A nanobody against the HPr family phosphocarrier protein of Marinococcus

A helical lysine stands out on the HPr family phosphocarrier protein of Marinococcus, where it pairs with two aspartates of the starting nanobody. The rest of the site combines a nonpolar patch of leucine, proline and phenylalanine with exposed glutamates. All structures and binding outcomes here are computed predictions, not measurements.

The target sequence is: MREVIVNIDSKQTISELSNLLQPFKAEVYLRKASEGNVQEINLKSFLGLVSTRLENGERVYLLAEGEDKEKALDAVEEYLS

The starting binder is: QVQLQESGGGLVQAGGSLRLSCTVSGRIYFAYTLGWFRQAAGKGREFVAAMSKYDDDTYHTDSVKGRFTISKDSAKNTMYLQMNSLKPEDTAVYYCAHANLPDVTPDESDYVNWGQGTQVTVSS

Folding the sequences together gives this model.
Amino acid sequence: MREVIVNIDSKQTISELSNLLQPFKAEVYLRKASEGNVQEINLKSFLGLVSTRLENGERVYLLAEGEDKEKALDAVEEYLS
Amino acid sequence: QVQLQESGGGLVQAGGSLRLSCTVSGRIYFAYTLGWFRQAAGKGREFVAAMSKYDDDTYHTDSVKGRFTISKDSAKNTMYLQMNSLKPEDTAVYYCAHANLPDVTPDESDYVNWGQGTQVTVSS
């Protein structure tokens, strides 16, 4: 599990994470605290991404499953940092 | 989109060395694998070497193995091809390209965007 503080610039969008991850076999999940609950999002899900309001400065946690999970986590961490 | 710029080509004597650079710009997050190809005059374009962005996984074609070394500087978004013990047969235009696949691949059809190429000429 990797901890990331969301920091994207104006040339990036959160929803592009689904496109970023399509060539990877791994499933990547993001967890964040939301008003007393833990919200978990599958980052390959465009609908999950657009319904979640990730903003710069938020602390999130990344998890992954699959044979290329470390490369997939590296790609997401680079995109979000 | 992803843009690629080669540099470092030139004229060198057999046995000499050159280092090629490939600088990546634009939508860099999607350039998972970078590769070098070369095309000699009148020949098809052939694979030379490739490297994954997210680990140190590399692959070199047999004819350059032990002589050419691919490496990267992630802070500069730059890939290098160190070419040692150059032979006249290495004379070609060298192209940098990227693939949207996280694993290294020698298959030209997997590469999406290409640089304009840099000429390497090895004299005998």

Numbering runs sequentially along each chain, not by an antibody scheme. In the binder's CDR1, R27 pairs with target E16, Y29 lies against Q12, E78 and Y79, F30 against N19 and L20, and Y32 against the patch of L20, P23 and F24. In CDR2, K53, Y54 and D55 face the target's helical stretch from K71 to E78. In CDR3, P102 meets target P23 and F24, and D103 pairs with K71. Every edit is to the binder, and each design is compared with its parent, the best design so far. Only an improvement replaces the parent.

The first design, Y54F, removes the hydroxyl from a CDR2 tyrosine that rests on target K71, D74 and A75 and hydrogen-bonds to E78. Per the model, the edit probably enhances recognition, and it is carried forward. The ring keeps its packing and adds target F24, although the bond to E78 is lost, as is a backbone hydrogen bond from binder P102 to K71. Nonpolar fit appears to be worth more here than the hydroxyl.

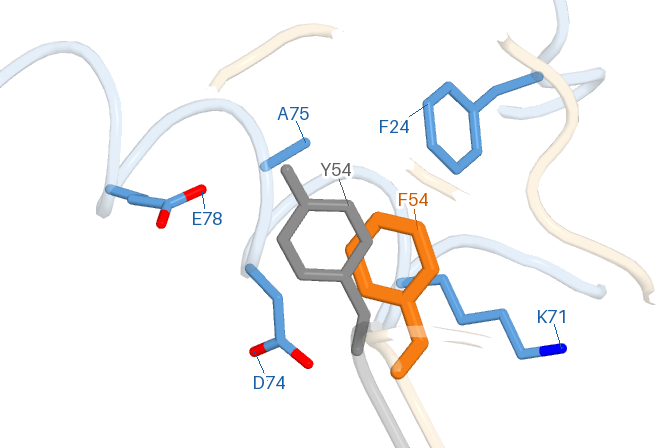
Y54F beside target F24, K71, D74, A75 and E78, with the old side chain gray, the new one orange and target residues blue. Dashes in these pictures mark polar contacts in a single prediction; the discussion ignores those that don't recur across predictions.

Y29H puts a smaller, more polar ring in CDR1, where tyrosine touches target Q12, E78 and Y79. Predicted affinity comes out flat, and the parent stays. Histidine gives up Q12 but still lies against E78 and Y79 and gains a hydrogen bond to E78, so loss and gain may cancel.

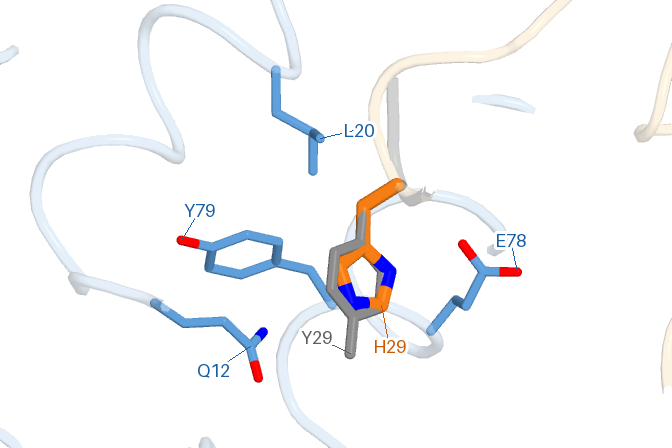
Y29H with target Q12, L20, E78 and Y79.

L101M replaces a CDR3 leucine that has no lasting contact with the target. The edit seems to leave predicted affinity intact and is not kept. Methionine finds no regular partner either, which probably explains the indifference.

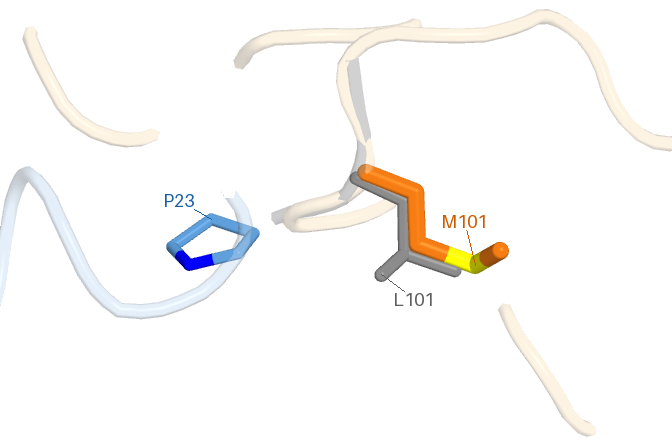
L101M near target P23.

N100H changes the neighboring asparagine, which only grazes target P23. When the edit is modeled, the complex is stabilized, and H100 joins F54 in the parent. The imidazole lies against target L20 and P23 and hydrogen-bonds to the backbone of N19. A compact ring with polar nitrogens plausibly suits a spot where nonpolar side chains sit beside accessible backbone.

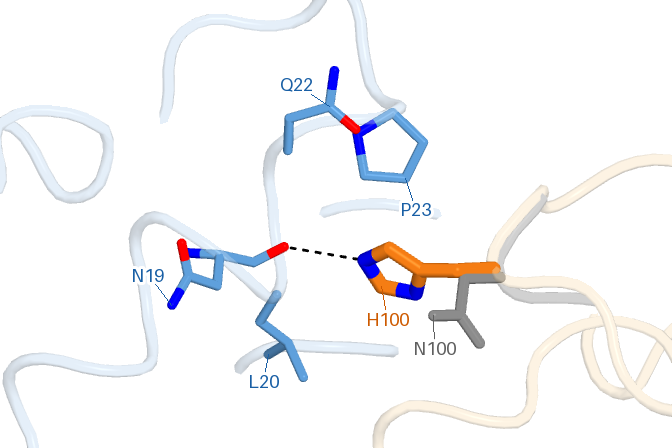
N100H with target N19, L20, Q22 and P23.

Y29F takes the hydroxyl off the ring that meets target Q12, E78 and Y79. The variant matches the parent in computed affinity, so tyrosine remains. Phenylalanine touches the same residues, suggesting that the ring does the work at this position.

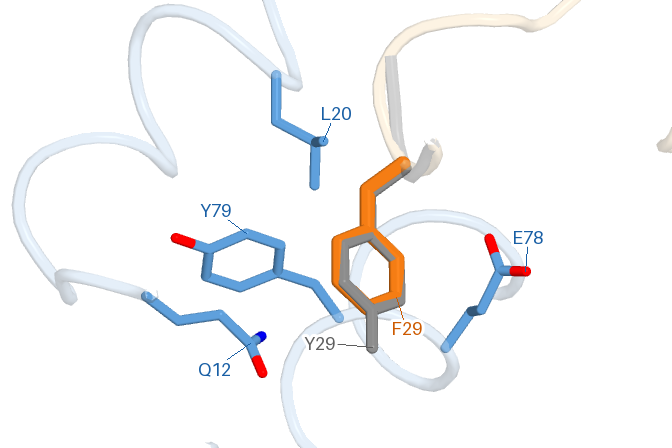
Y29F beside target Q12, L20, E78 and Y79.

Y32F+F54Y+D57S+H100Y alters all three loops. In the parent, Y32 bonds to the backbone of target L20 and touches L20, P23, F24 and A75, while F54 covers F24, K71, D74 and A75. Binder H100 engages N19, L20 and P23, and D57 has no stable contact. By the model's account, the combination probably impairs recognition severely, and it is dropped. F32 loses the backbone bond and A75, and Y100 merely brushes P23. Y54 trades F24 for its old bond to E78, and the P102 bond to K71 returns. Undoing both earlier gains is a likely cause, though the edits cannot be weighed separately.

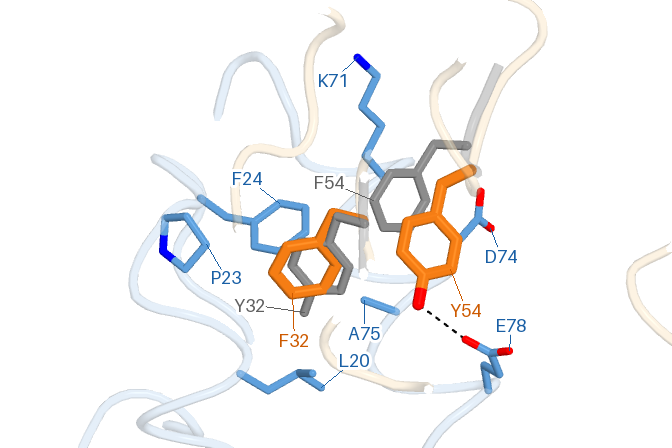
Y32F and F54Y among target L20, P23, F24, K71, D74, A75 and E78.

H100W enlarges the ring that bonds to the backbone of target N19 and rests on L20 and P23. It seems to diminish predicted affinity greatly, and histidine stays. Tryptophan retains only P23, and binder Y32 loses touch with A75. The indole is probably too bulky to sit where its nitrogen could reach the backbone.

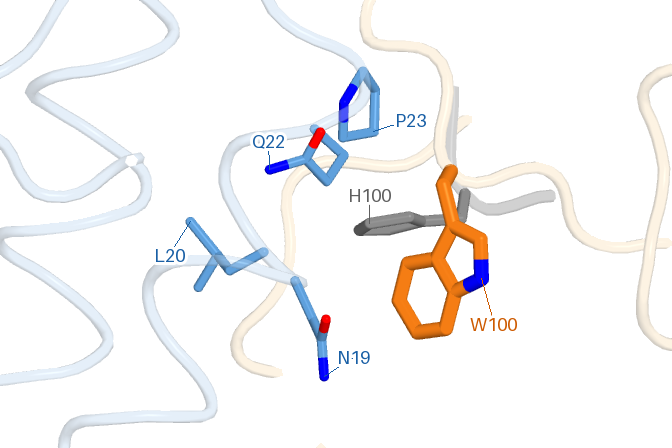
H100W with target N19, L20, Q22 and P23.

K53L+F54V+D55V+H100Y makes three CDR2 residues aliphatic and exchanges the CDR3 histidine. In the parent, K53 and D55 form salt bridges with target E78 and K71, F54 lies on the helix between those partners, and H100 holds N19, L20 and P23. The modeled complex is strongly destabilized, and the parent stands. No reliable pose emerges, so new contacts cannot be read. Removing two charge pairs and two favorable rings at once may leave too little to orient the binder.

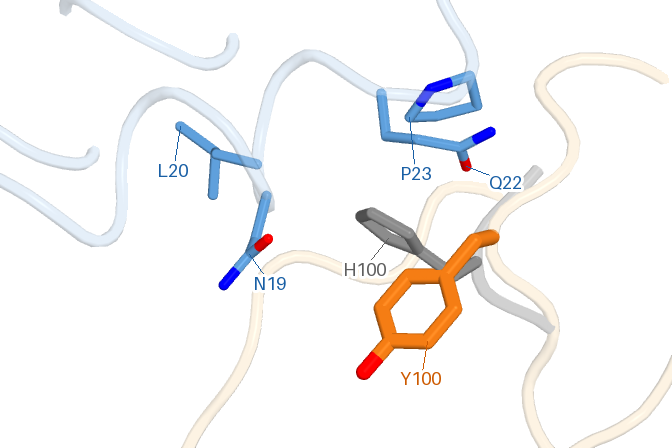
H100Y near target N19, L20, Q22 and P23, with the variant laid onto the parent's pose.

P102L replaces the CDR3 proline that sits against target P23 and F24. Computed affinity falls far below the parent's, and proline is retained. Leucine reaches the same two residues, but the salt bridge from binder D103 to K71 disappears, along with the contact of Y32 with A75. Because proline restricts the backbone, it may be holding the loop in a shape that presents D103 to the lysine.

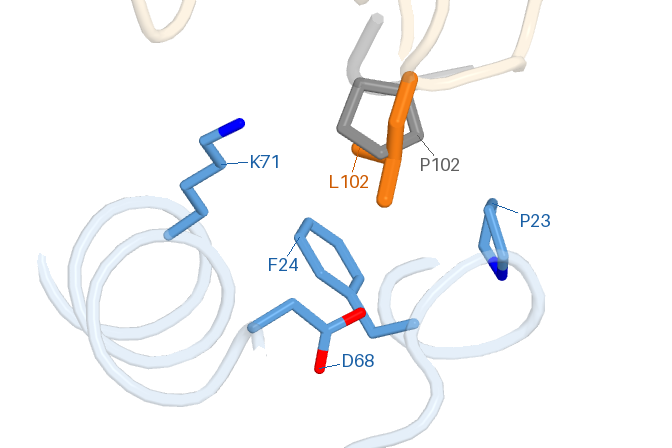
P102L with target P23, F24, D68 and K71.

P102M puts a flexible, unbranched chain in the same proline's place against target P23 and F24. Per the model, recognition is probably much impaired, and the edit is discarded. The binder cannot be placed with confidence, so contacts offer no explanation, but the result fits a structural role for proline.

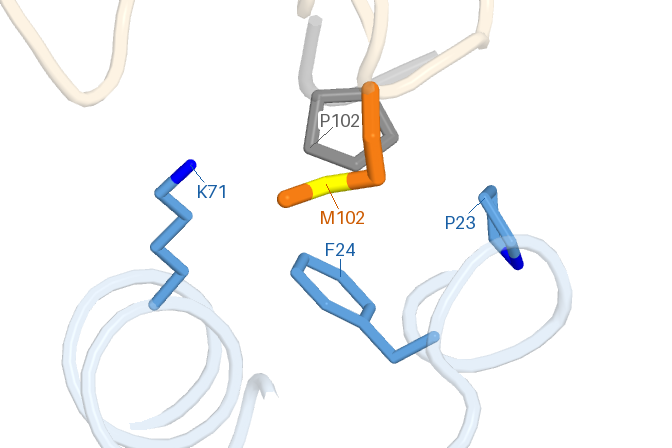
P102M with target P23, F24 and K71.

Y32M removes the CDR1 ring that bonds to the backbone of target L20 and touches L20, P23, F24 and A75. Predicted affinity registers as level, leaving the parent unchanged. Methionine keeps only the packing with L20 and F24, while binder H100 takes up a bond to the L20 backbone. That handover may be why the tyrosine is dispensable.

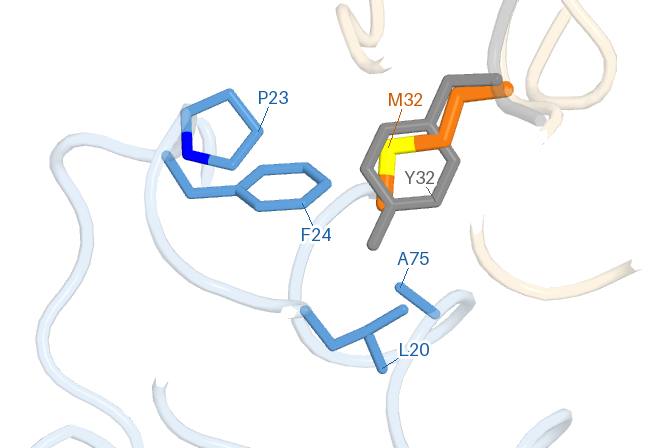
Y32M beside target L20, P23, F24 and A75.

R27Y+A31V+Y32L+T33S reworks CDR1. In the parent, R27 forms a salt bridge with target E16, Y32 covers the nonpolar patch and bonds to L20, and neither A31 nor T33 has a consistent partner. The set seems to enhance predicted affinity, and all four edits enter the parent. Y27 hydrogen-bonds to E16 and lies along K11, Q12 and E16, while L32 touches only F24. Elsewhere on the binder, H100 adds a bond to the L20 backbone, P102 regains its backbone bond to K71, and F54 exchanges F24 for E78. Broader packing at 27 and a smaller residue at 32 may let the loops settle better, but no single edit can be credited.

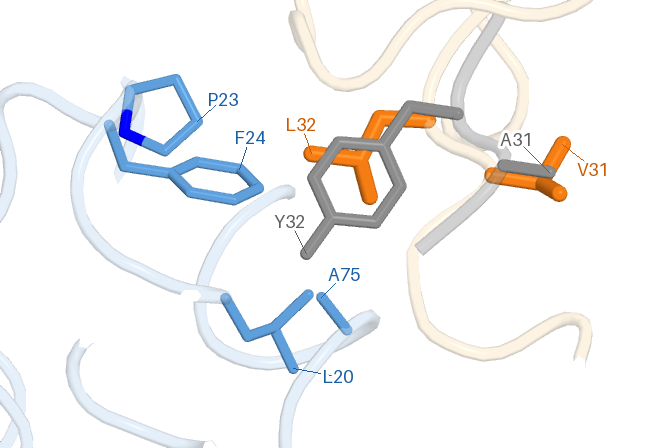
Y32L and A31V with target L20, P23, F24 and A75.

P102F substitutes an aromatic ring for the proline, which now touches target P23, F24 and K71 and has a backbone bond to K71. When this is modeled, the complex is greatly destabilized, and the edit is left behind. Phenylalanine contacts F24 and K71 without that bond, and binder L32 picks up P23. As with leucine, the D103 salt bridge to K71 breaks, again pointing to loop shape.

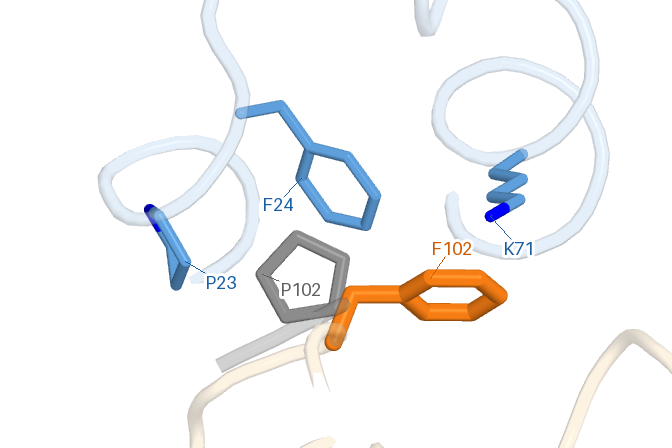
P102F beside target P23, F24 and K71.

Y29M exchanges the ring against target Q12, E78 and Y79 for a flexible chain. Expected affinity drops sharply relative to the parent, which keeps its tyrosine. Methionine touches the same residues, yet binder Y27 loses its bond to E16 and F54 its contact with E78. Since histidine and phenylalanine are tolerated, albeit in earlier parents, a flat, rigid ring is probably what this position needs.

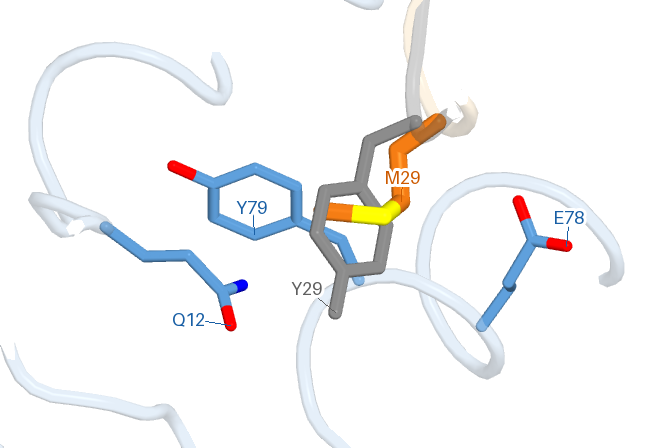
Y29M with target Q12, E78 and Y79.

F54Y returns the hydroxyl to the ring that now rests on target K71, D74, A75 and E78. According to the model, it probably impairs recognition, and phenylalanine stays. Tyrosine hydrogen-bonds to E78 instead of packing against it, and binder Y27 loses its bond to E16. This agrees with the first design: the hydroxyl's bond may not repay the cost of stripping water from both partners.

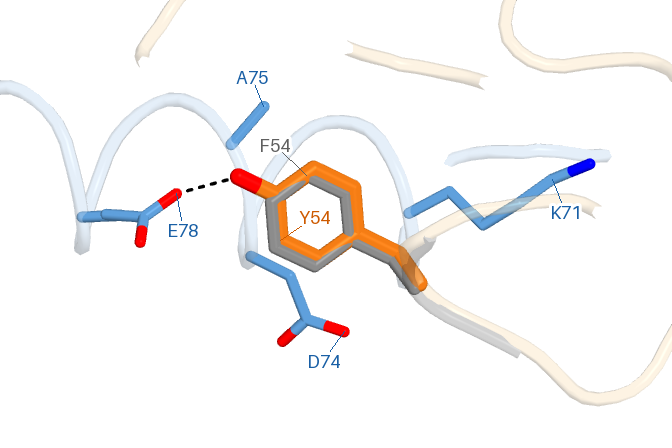
F54Y beside target K71, D74, A75 and E78.

F54K places a positive charge where the ring meets target K71, D74, A75 and E78. Predicted affinity is far down, and the edit is not adopted. The lysine lies against E78, forms a salt bridge with it and bonds to the backbone of S81, but the whole pose shifts. Binder Y27 bonds to the backbone of T13 instead of to E16, and Y29 leaves E78 and Y79 for D9. The new charge pair apparently cannot replace a ring seated on the helix.

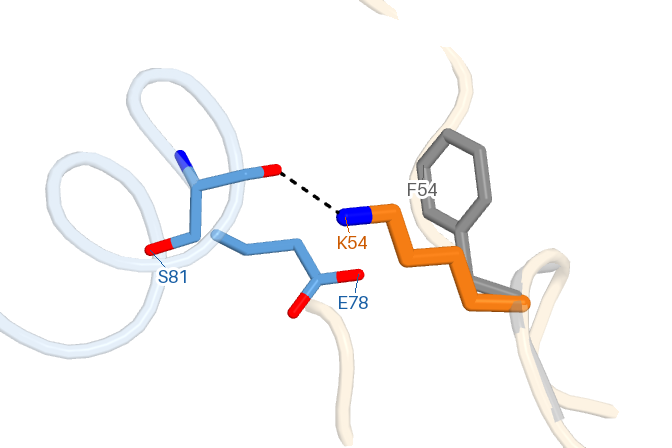
F54K with target E78 and S81, the parent binder laid onto the new pose.

Y27R+L32Y+F54Y+H100N restores four starting residues. In the parent, Y27 lies along target K11, Q12 and E16, L32 touches F24, F54 covers the helix, and H100 bonds to the backbone of N19 and L20. In the model the complex is heavily destabilized, so the parent holds. R27 and Y32 recover their starting contacts, Y54 touches F24 in place of E78, N100 only skims P23, and binder D55 no longer packs against K71. This design differs from the start only by A31V+T33S, suggesting that those two edits cannot sustain the gains alone.

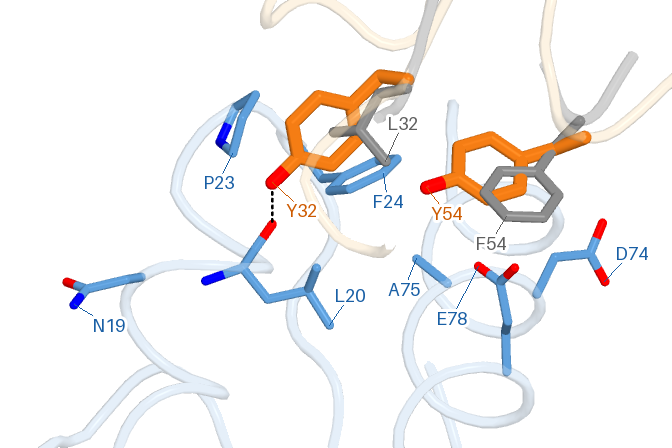
F54Y and L32Y among target N19, L20, P23, F24, D74, A75 and E78.

K53R changes the CDR2 lysine that pairs with target E78. The variant's computed affinity is about equal to the parent's, and lysine remains. Arginine makes the same salt bridge, so the charge probably matters more than the group that carries it.

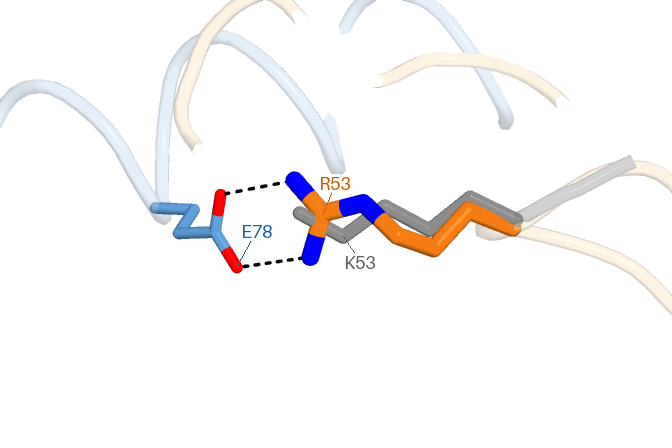
K53R with target E78.

L32P+F54N+L101D+P102R replaces nonpolar residues in all three loops. In the parent, L32 touches target F24, F54 lies on the helix, L101 grazes P23, and P102 meets P23, F24 and K71. Per the model, recognition is probably impaired to a large degree, and none of the edits is kept. There is no trustworthy pose to interpret. Losing F54 and P102 is a plausible cause, since every single replacement of either is unfavorable, but the other edits may contribute.

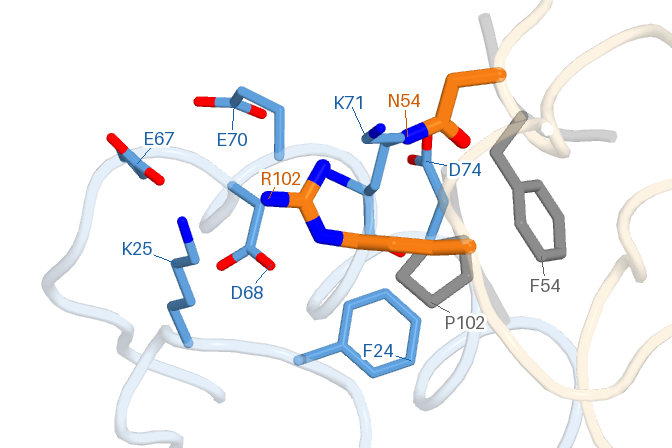
F54N and P102R near target F24, K25, E67, D68, E70, K71 and D74, with the variant laid onto the parent's pose.

The best design overall carries R27Y+A31V+Y32L+T33S+Y54F+N100H. It is predicted to bind far better than the starting nanobody, and its interface is modeled with confidence.

Its sequence is: QVQLQESGGGLVQAGGSLRLSCTVSGYIYFVLSLGWFRQAAGKGREFVAAMSKFDDDTYHTDSVKGRFTISKDSAKNTMYLQMNSLKPEDTAVYYCAHAHLPDVTPDESDYVNWGQGTQVTVSS

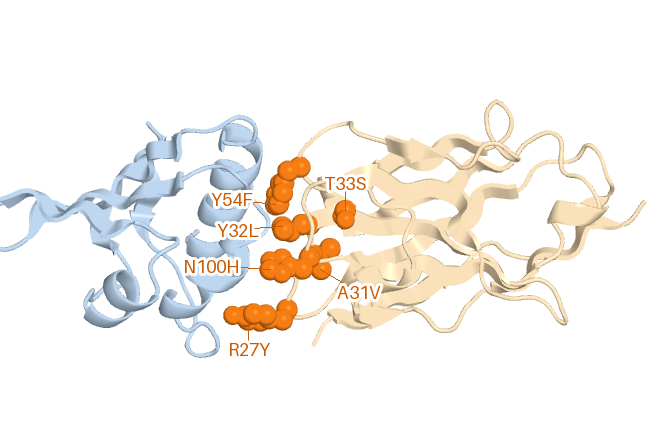
The final complex, with the target pale blue, the binder pale orange and the side chains that differ from the start as orange spheres.

Along the target's helix from K71 to Y79, the predictions favor rings flanked by complementary charges. Binder position 54 does best with phenylalanine, and position 29 accepts tyrosine, phenylalanine or histidine. Lysine or arginine at 53 pairs with target E78, and aspartates at 55 and 103 pair with K71, though neither aspartate is tested alone.

Around target N19 to F24, the predictions favor compact side chains: histidine at binder position 100 to reach the backbone, and proline at 102, probably to shape CDR3. Position 32 need not be aromatic when H100 is present. Leucine there and tyrosine at 27, facing target K11, Q12 and E16, are favored as part of a group. Binder F30 contacts E16, N19 and L20 but is never varied, and position 101 takes leucine or methionine alike.

The predictions argue against replacing P102, putting tryptophan at 100, giving up the ring at 29, or adding a hydroxyl or a positive charge at 54, even when the new side chain gains a bond of its own.